# Substitutions in a minibinder against a bacterial DUF2190 family protein

Target, a DUF2190 family protein: MQYASFTTGTVVTNAAGTAEVGVVIPYRARIVEVRIVDFDGIAADNTDYVDSDVTGTTGYDSRAANQGALTADTSISLTVDPANAIVAAGGNLKFVVAKGGSGKATEAAVTWFVQPIN

Starting binder: ESEAERRVREALERAGLGRFQIFRVKKKGRRYYAAAYKDNYFYFVRLVVSKNGVSLFFLFSKKL

This is the structural model for those sequences.
Amino acid sequence: MQYASFTTGTVVTNAAGTAEVGVVIPYRARIVEVRIVDFDGIAADNTDYVDSDVTGTTGYDSRAANQGALTADTSISLTVDPANAIVAAGGNLKFVVAKGGSGKATEAAVTWFVQPIN
Amino acid sequence: ESEAERRVREALERAGLGRFQIFRVKKKGRRYYAAAYKDNYFYFVRLVVSKNGVSLFFLFSKKL
């Protein structure tokens, strides 16, 4: 079994707002695993979350808006819905960090592991 | 190769872990985060630099 990996740079948000970064997949692929490391941690707070999505596609899942706490420098896996894990060539995998008005700035990195398909 | 990439690569070599291909390095104060590849494995590592030396942490890995 062979996977390719795509790692984006970090995403930084201010105290409130949303930041996103993405990569374009050059071939049709199945998303196998999405790993996130938040460098600073996100306290348990319903206004903070991290997400991974494909532009125009939903459902391979992420931490929902009410997923508050992340421990600094601790890797987590997002849930991938296998029924929605196929991305077309040229698909844009995106990673979103959102902060509520009382949240603090944070930085995170995301890595997608994919299996190229015909 | 950036100075940050070189620092991570050299730390891995000094630890006896061999030569890694390093990419996506982020320096945050004394911490360096990197995506690294060796022998069909992906690694995400954190390097912490102090006055007494460096500490390496493998945050996760996956066989490709």

All structures and binding effects described here were computed rather than measured.

## 1. K to L at position 62

All told, this variant was predicted to bind far more weakly than the starting design, our initial baseline. On the binder's fourth strand, K62 had lain against target Y3, E33 and F113 and formed a salt bridge with E33. Leucine is shorter and uncharged, and either difference may have mattered, but no reliable pose emerged to check.

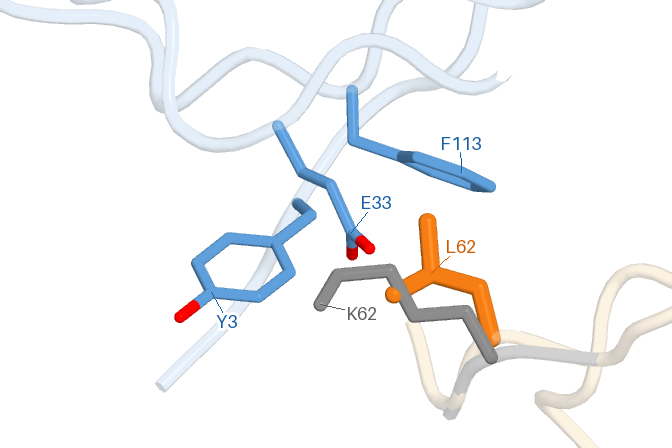
K to L at position 62, overlaid on the earlier pose, with the old side chain gray, the new one orange and target Y3, E33 and F113 blue. These views use one predicted model apiece and draw its polar contacts as dashes; some don't hold up in repeat predictions, and the text doesn't count them.

## 2. R to G at position 46

With this substitution, predicted affinity fell sharply, and the model could not place the binder confidently. R46, on the third strand, had rested against target D73 and paired with its charge. Glycine removed that contact and is also a poor strand former, so the cost may have been structural.

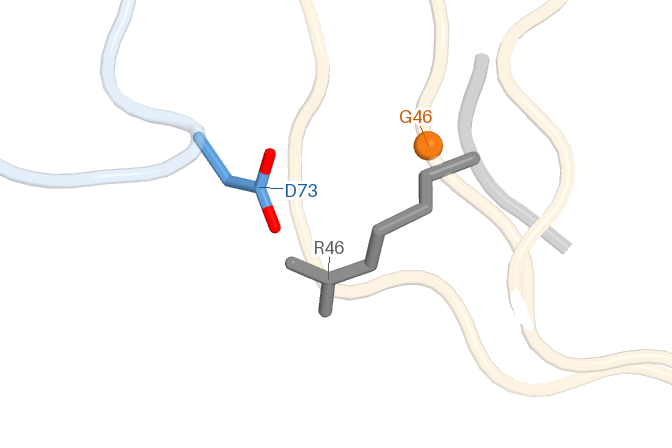
R to G at position 46, overlaid on the earlier pose near target D73.

## 3. Y to F at position 33

This variant's computed affinity came out far behind the baseline, with no dependable pose. Y33, on the second strand, had contacted target F39 and D73 and hydrogen-bonded to D73. Phenylalanine lacks only the hydroxyl, which suggests that this bond mattered.

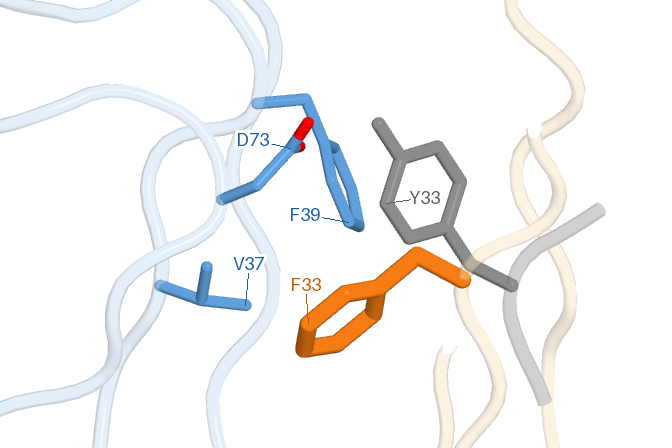
Y to F at position 33, with target V37, F39 and D73.

## 4. Y to M at position 33, L to N at position 64

Overall, modelled binding was much weaker and the pose uncertain. Methionine offered neither the ring nor the hydroxyl of Y33. The terminal L64 had nestled against target Y3 and F113, with a backbone hydrogen bond to Y3, and polar asparagine is a less natural partner for those rings. The blame could not be divided.

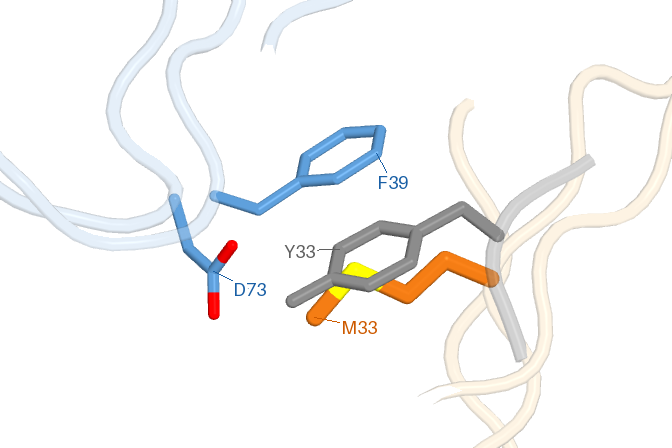
Y to M at position 33, overlaid on the earlier pose near target F39 and D73.

## 5. Y to V at position 33

Here predicted affinity dropped steeply, again without a trustworthy pose. Valine suits strands, but cannot supply tyrosine's broad face for target F39 or its hydroxyl for D73. The missing hydroxyl was common to all three replacements.

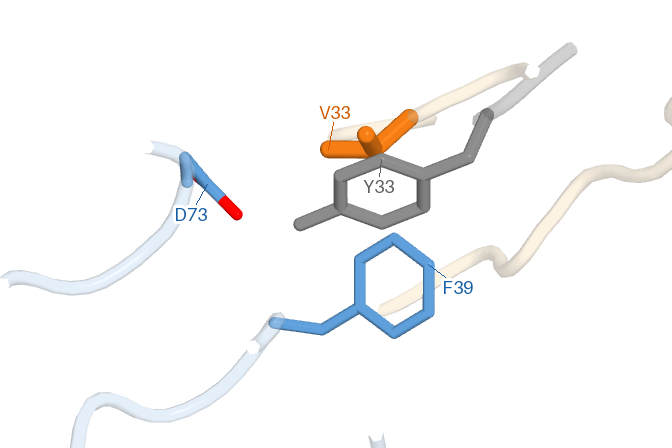
Y to V at position 33, with target F39 and D73.

## 6. K to P at position 62

Set against the baseline, expected affinity was far lower, and no convincing complex formed. Proline gave up lysine's reach toward target Y3, E33 and F113. Lacking a backbone NH, it may also have disrupted the strand.

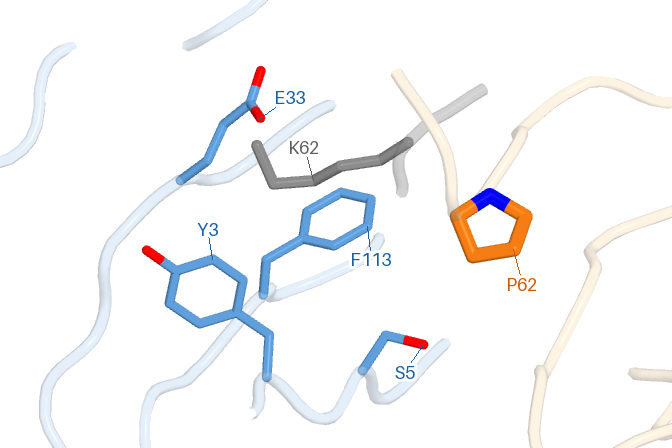
K to P at position 62, with target Y3, S5, E33 and F113.

## 7. K to R at position 26, Y to F at position 32, F to H at position 42

All told, this variant was predicted to bind more strongly, and it became the baseline. On the third strand, H42 kept phenylalanine's contacts with target S5, T111 and F113 and added a hydrogen bond to S5. A polar ring plausibly suits this mix of hydroxyls and an aromatic.

In the loop, R26 kept the salt bridge to target E107 and added a hydrogen bond from its own backbone, though lysine's contact with target T10 went. Binder K28 also left target F39. Position 32 made no lasting contact either way. No substitution could be credited alone.

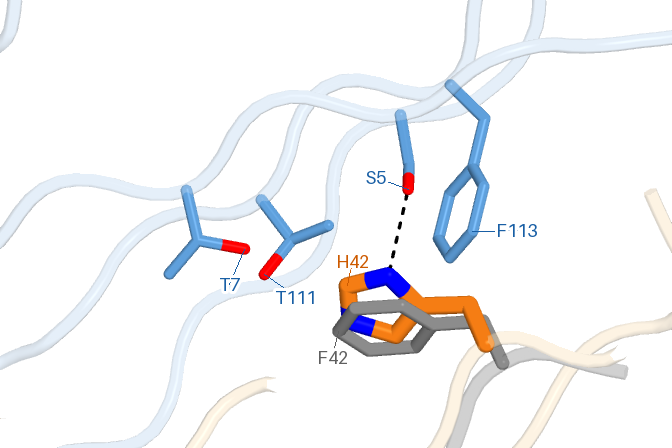
F to H at position 42, with target S5, T7, T111 and F113.

## 8. F to I at position 20

With isoleucine in this loop, predicted affinity climbed, and the substitution was kept. Neither residue held a contact with the target, so the effect was presumably indirect. Binder Q21 and Y37 gained hydrogen bonds to the backbone of target T7 and S5 respectively, while binder R46 stopped packing against target D73. The smaller side chain may have let the binder settle differently.

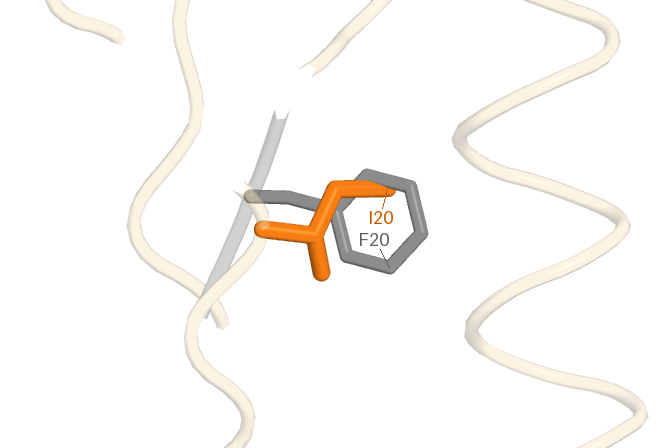
F to I at position 20, with no target residue close enough to draw.

## 9. H to V at position 42, K to P at position 62, L to Q at position 64

Computed affinity trailed the baseline by a wide margin, and the pose was unreliable. Valine could not reproduce the H42 hydrogen bond to target S5, and glutamine put a polar group where leucine had met target Y3 and F113. Proline at 62 had been damaging alone and might explain the whole loss.

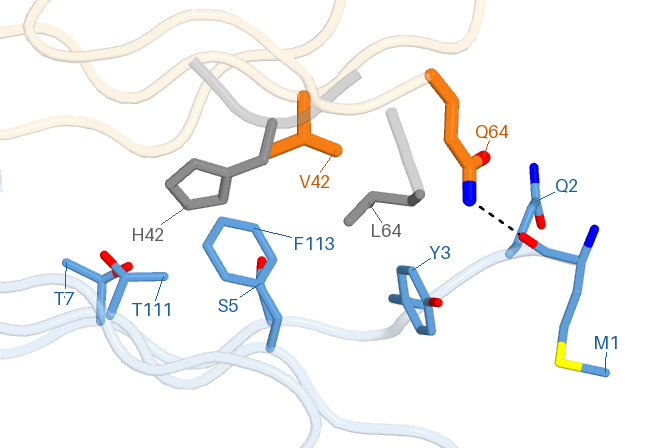
H to V at position 42 and L to Q at position 64, with target residues including Y3, S5, T111 and F113.

## 10. V to A at position 8, K to I at position 28, H to F at position 42

Taken together, these gave much weaker predicted binding. F42 still touched target S5, T111 and F113, but without the hydrogen bond. Position 8, in the helix, stayed off the interface. The loop residue at 28, previously free, now lay against target G9, T10 and A109.

The pose shifted: binder R30 and R31 engaged target E107 and R31 met F39, while binder Q21 lost target T7 and binder F23 lost T7 and T8. The new hydrophobic contact may have drawn the binder out of position, though nothing isolated it.

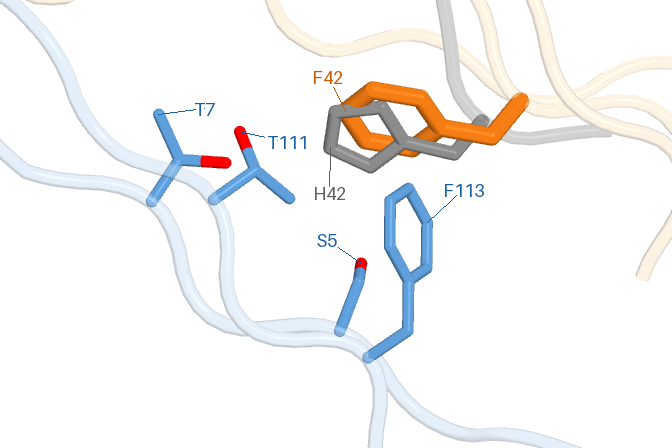
H to F at position 42, with target S5, T7, T111 and F113.

## 11. L to G at position 59, K to E at position 63

With this pair on the fourth strand, modelled affinity plunged and no pose was credible. L59 had leaned on target D73, whereas K63 only grazed target Y3. Glycine may have cost both packing and strand stability, but the charge reversal could also have contributed.

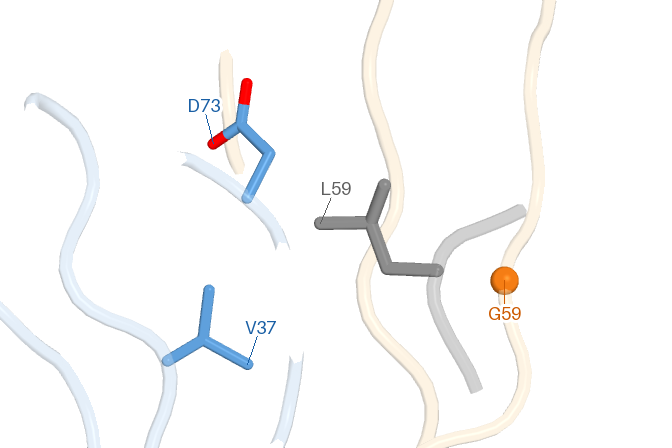
L to G at position 59, overlaid on the earlier pose near target V37 and D73.

## 12. R to A at position 46

Predicted affinity came out about even, so the baseline stood. Alanine lost the salt bridge to target D73, but binder R31 picked one up. That bridge from position 46 therefore looked dispensable here. Glycine's earlier failure may have reflected backbone flexibility, although the baseline had changed since.

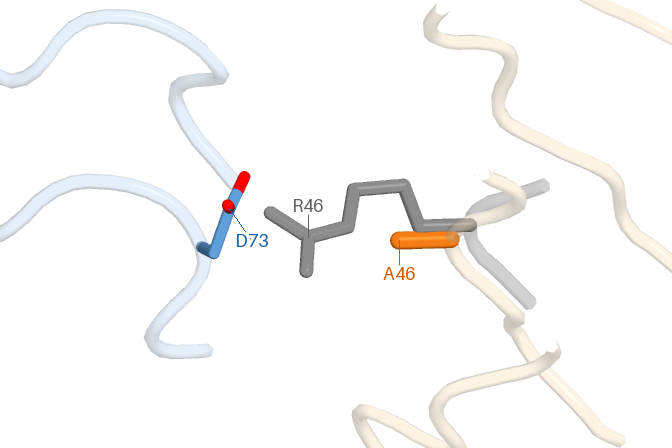
R to A at position 46, with target D73.

## 13. Y to E at position 37

All told, this variant was predicted to bind no differently, and it was not kept. Y37, on the second strand, had hydrogen-bonded to both the backbone and side chain of target S5, which glutamate merely brushed. Those bonds apparently added little.

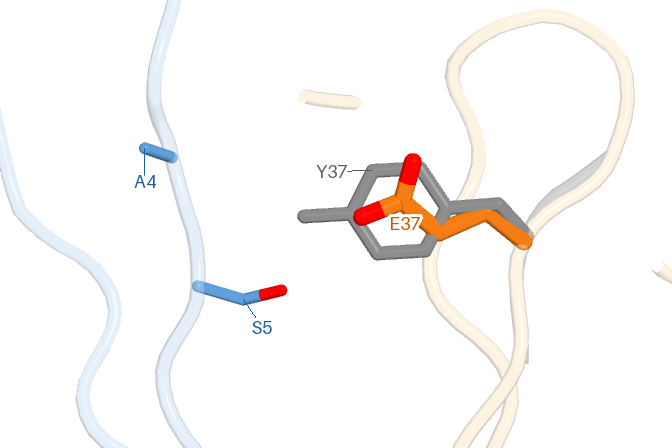
Y to E at position 37, with target A4 and S5.

## 14. V to R at position 25, H to F at position 42, K to F at position 62

With these substitutions, computed affinity was roughly preserved, and the baseline stayed. In the loop, R25 kept valine's contact with target F39 and added salt bridges to D40 and E107. Binder R26 gained packing on target E107, and binder R31 paired with target D73.

Meanwhile, F42 lost target S5, and binder Y37 lost its bond to the S5 backbone. F62 still covered target Y3, E33 and F113 without the salt bridge. Gains may have offset losses, or a large ring may fill position 62 better than leucine did.

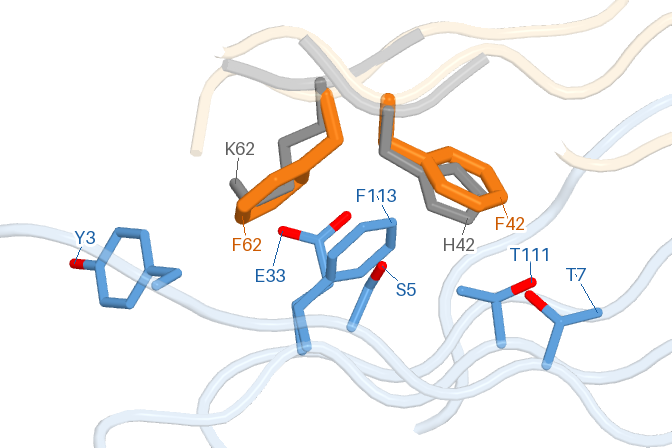
H to F at position 42 and K to F at position 62, with target Y3, S5, T7, E33, T111 and F113.

## 15. R to Q at position 26

Expected affinity was about level with the baseline, which was retained. Glutamine lost arginine's contact with target V12, and binder Y37 lost its bond to the target S5 backbone. The hydrogen bond from residue 26's backbone to target E107 survived, and it may matter more than the charge.

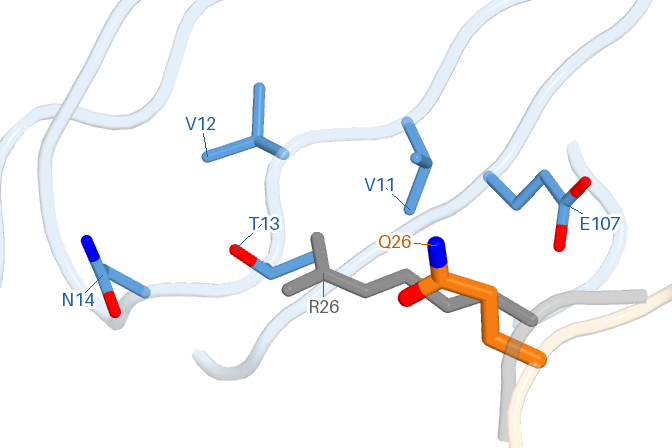
R to Q at position 26, with target residues including V12 and E107.

## 16. F to L at position 23, K to Y at position 63

Overall, this variant was predicted to bind more weakly. On the first strand, F23 had spanned target T7, T8 and G9. Leucine kept T8 and G9 but traded T7 for A109, and binder Y37 again lost its bond to the target S5 backbone. Position 63 still only skimmed target Y3, so losing a flat ring over this stretch seems the likelier cause.

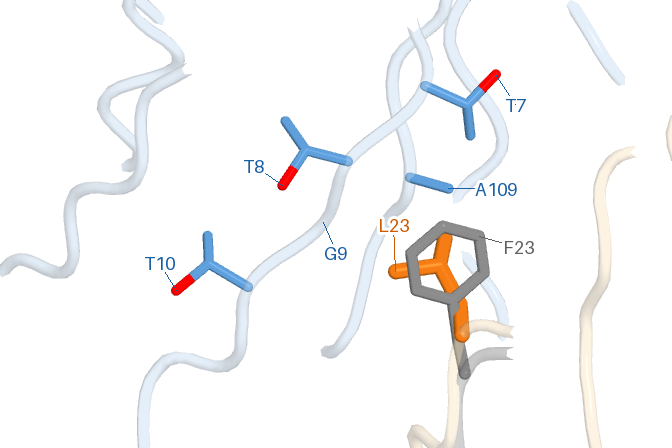
F to L at position 23, with target T7, T8, G9, T10 and A109.

## 17. V to K at position 25, N to D at position 52

With this pair, predicted affinity rose, and both were kept. K25 preserved the contact with target F39, lay along E107 and formed salt bridges with D40 and E107. A long chain ending in a positive charge suits an aromatic flanked by acids, and arginine had made the same contacts. Position 52, in a loop, had no lasting target contact. Lysine was the likelier contributor, but was not tested alone.

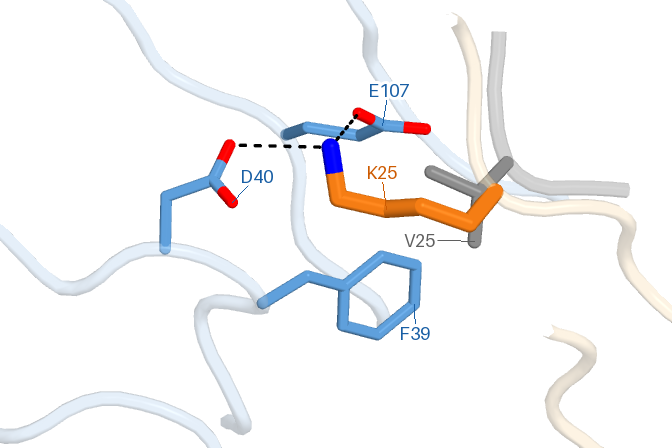
V to K at position 25, with target F39, D40 and E107.

## What this target wants from a binder

The best design was variant 17, which had a confidently modelled interface and far stronger predicted binding than the start. It carried I20, K25, R26, F32, H42 and D52.

Final binder: ESEAERRVREALERAGLGRIQIFRKRKKGRRFYAAAYKDNYHYFVRLVVSKDGVSLFFLFSKKL

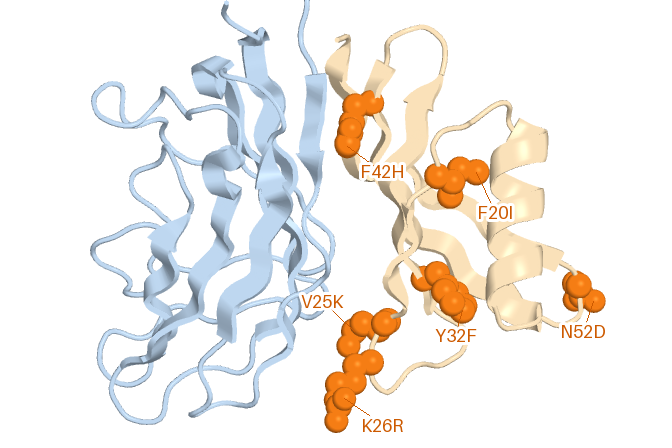
The final complex, with the target pale blue, the binder pale orange and side chains that differ from the start as orange spheres.

The predictions favor tyrosine at binder position 33, with its ring on target F39 and its hydroxyl at D73. They also favor isoleucine over phenylalanine at 20, away from the target. More tentatively, they support a long cation at 25 for target D40 and E107, phenylalanine at 23 over target T7 to T10, and histidine at 42 beside target S5.

Binder F44 and F60, never varied, covered the target patch around V37, while K62 and L64 met target Y3 and F113. Position 62 appeared to need a long or large side chain. Positions 26, 37 and 46 were more forgiving.

The predictions argue against removing the hydroxyl at 33, placing glycine or proline in the contacting strands and, less certainly, adding a hydrophobic residue at 28.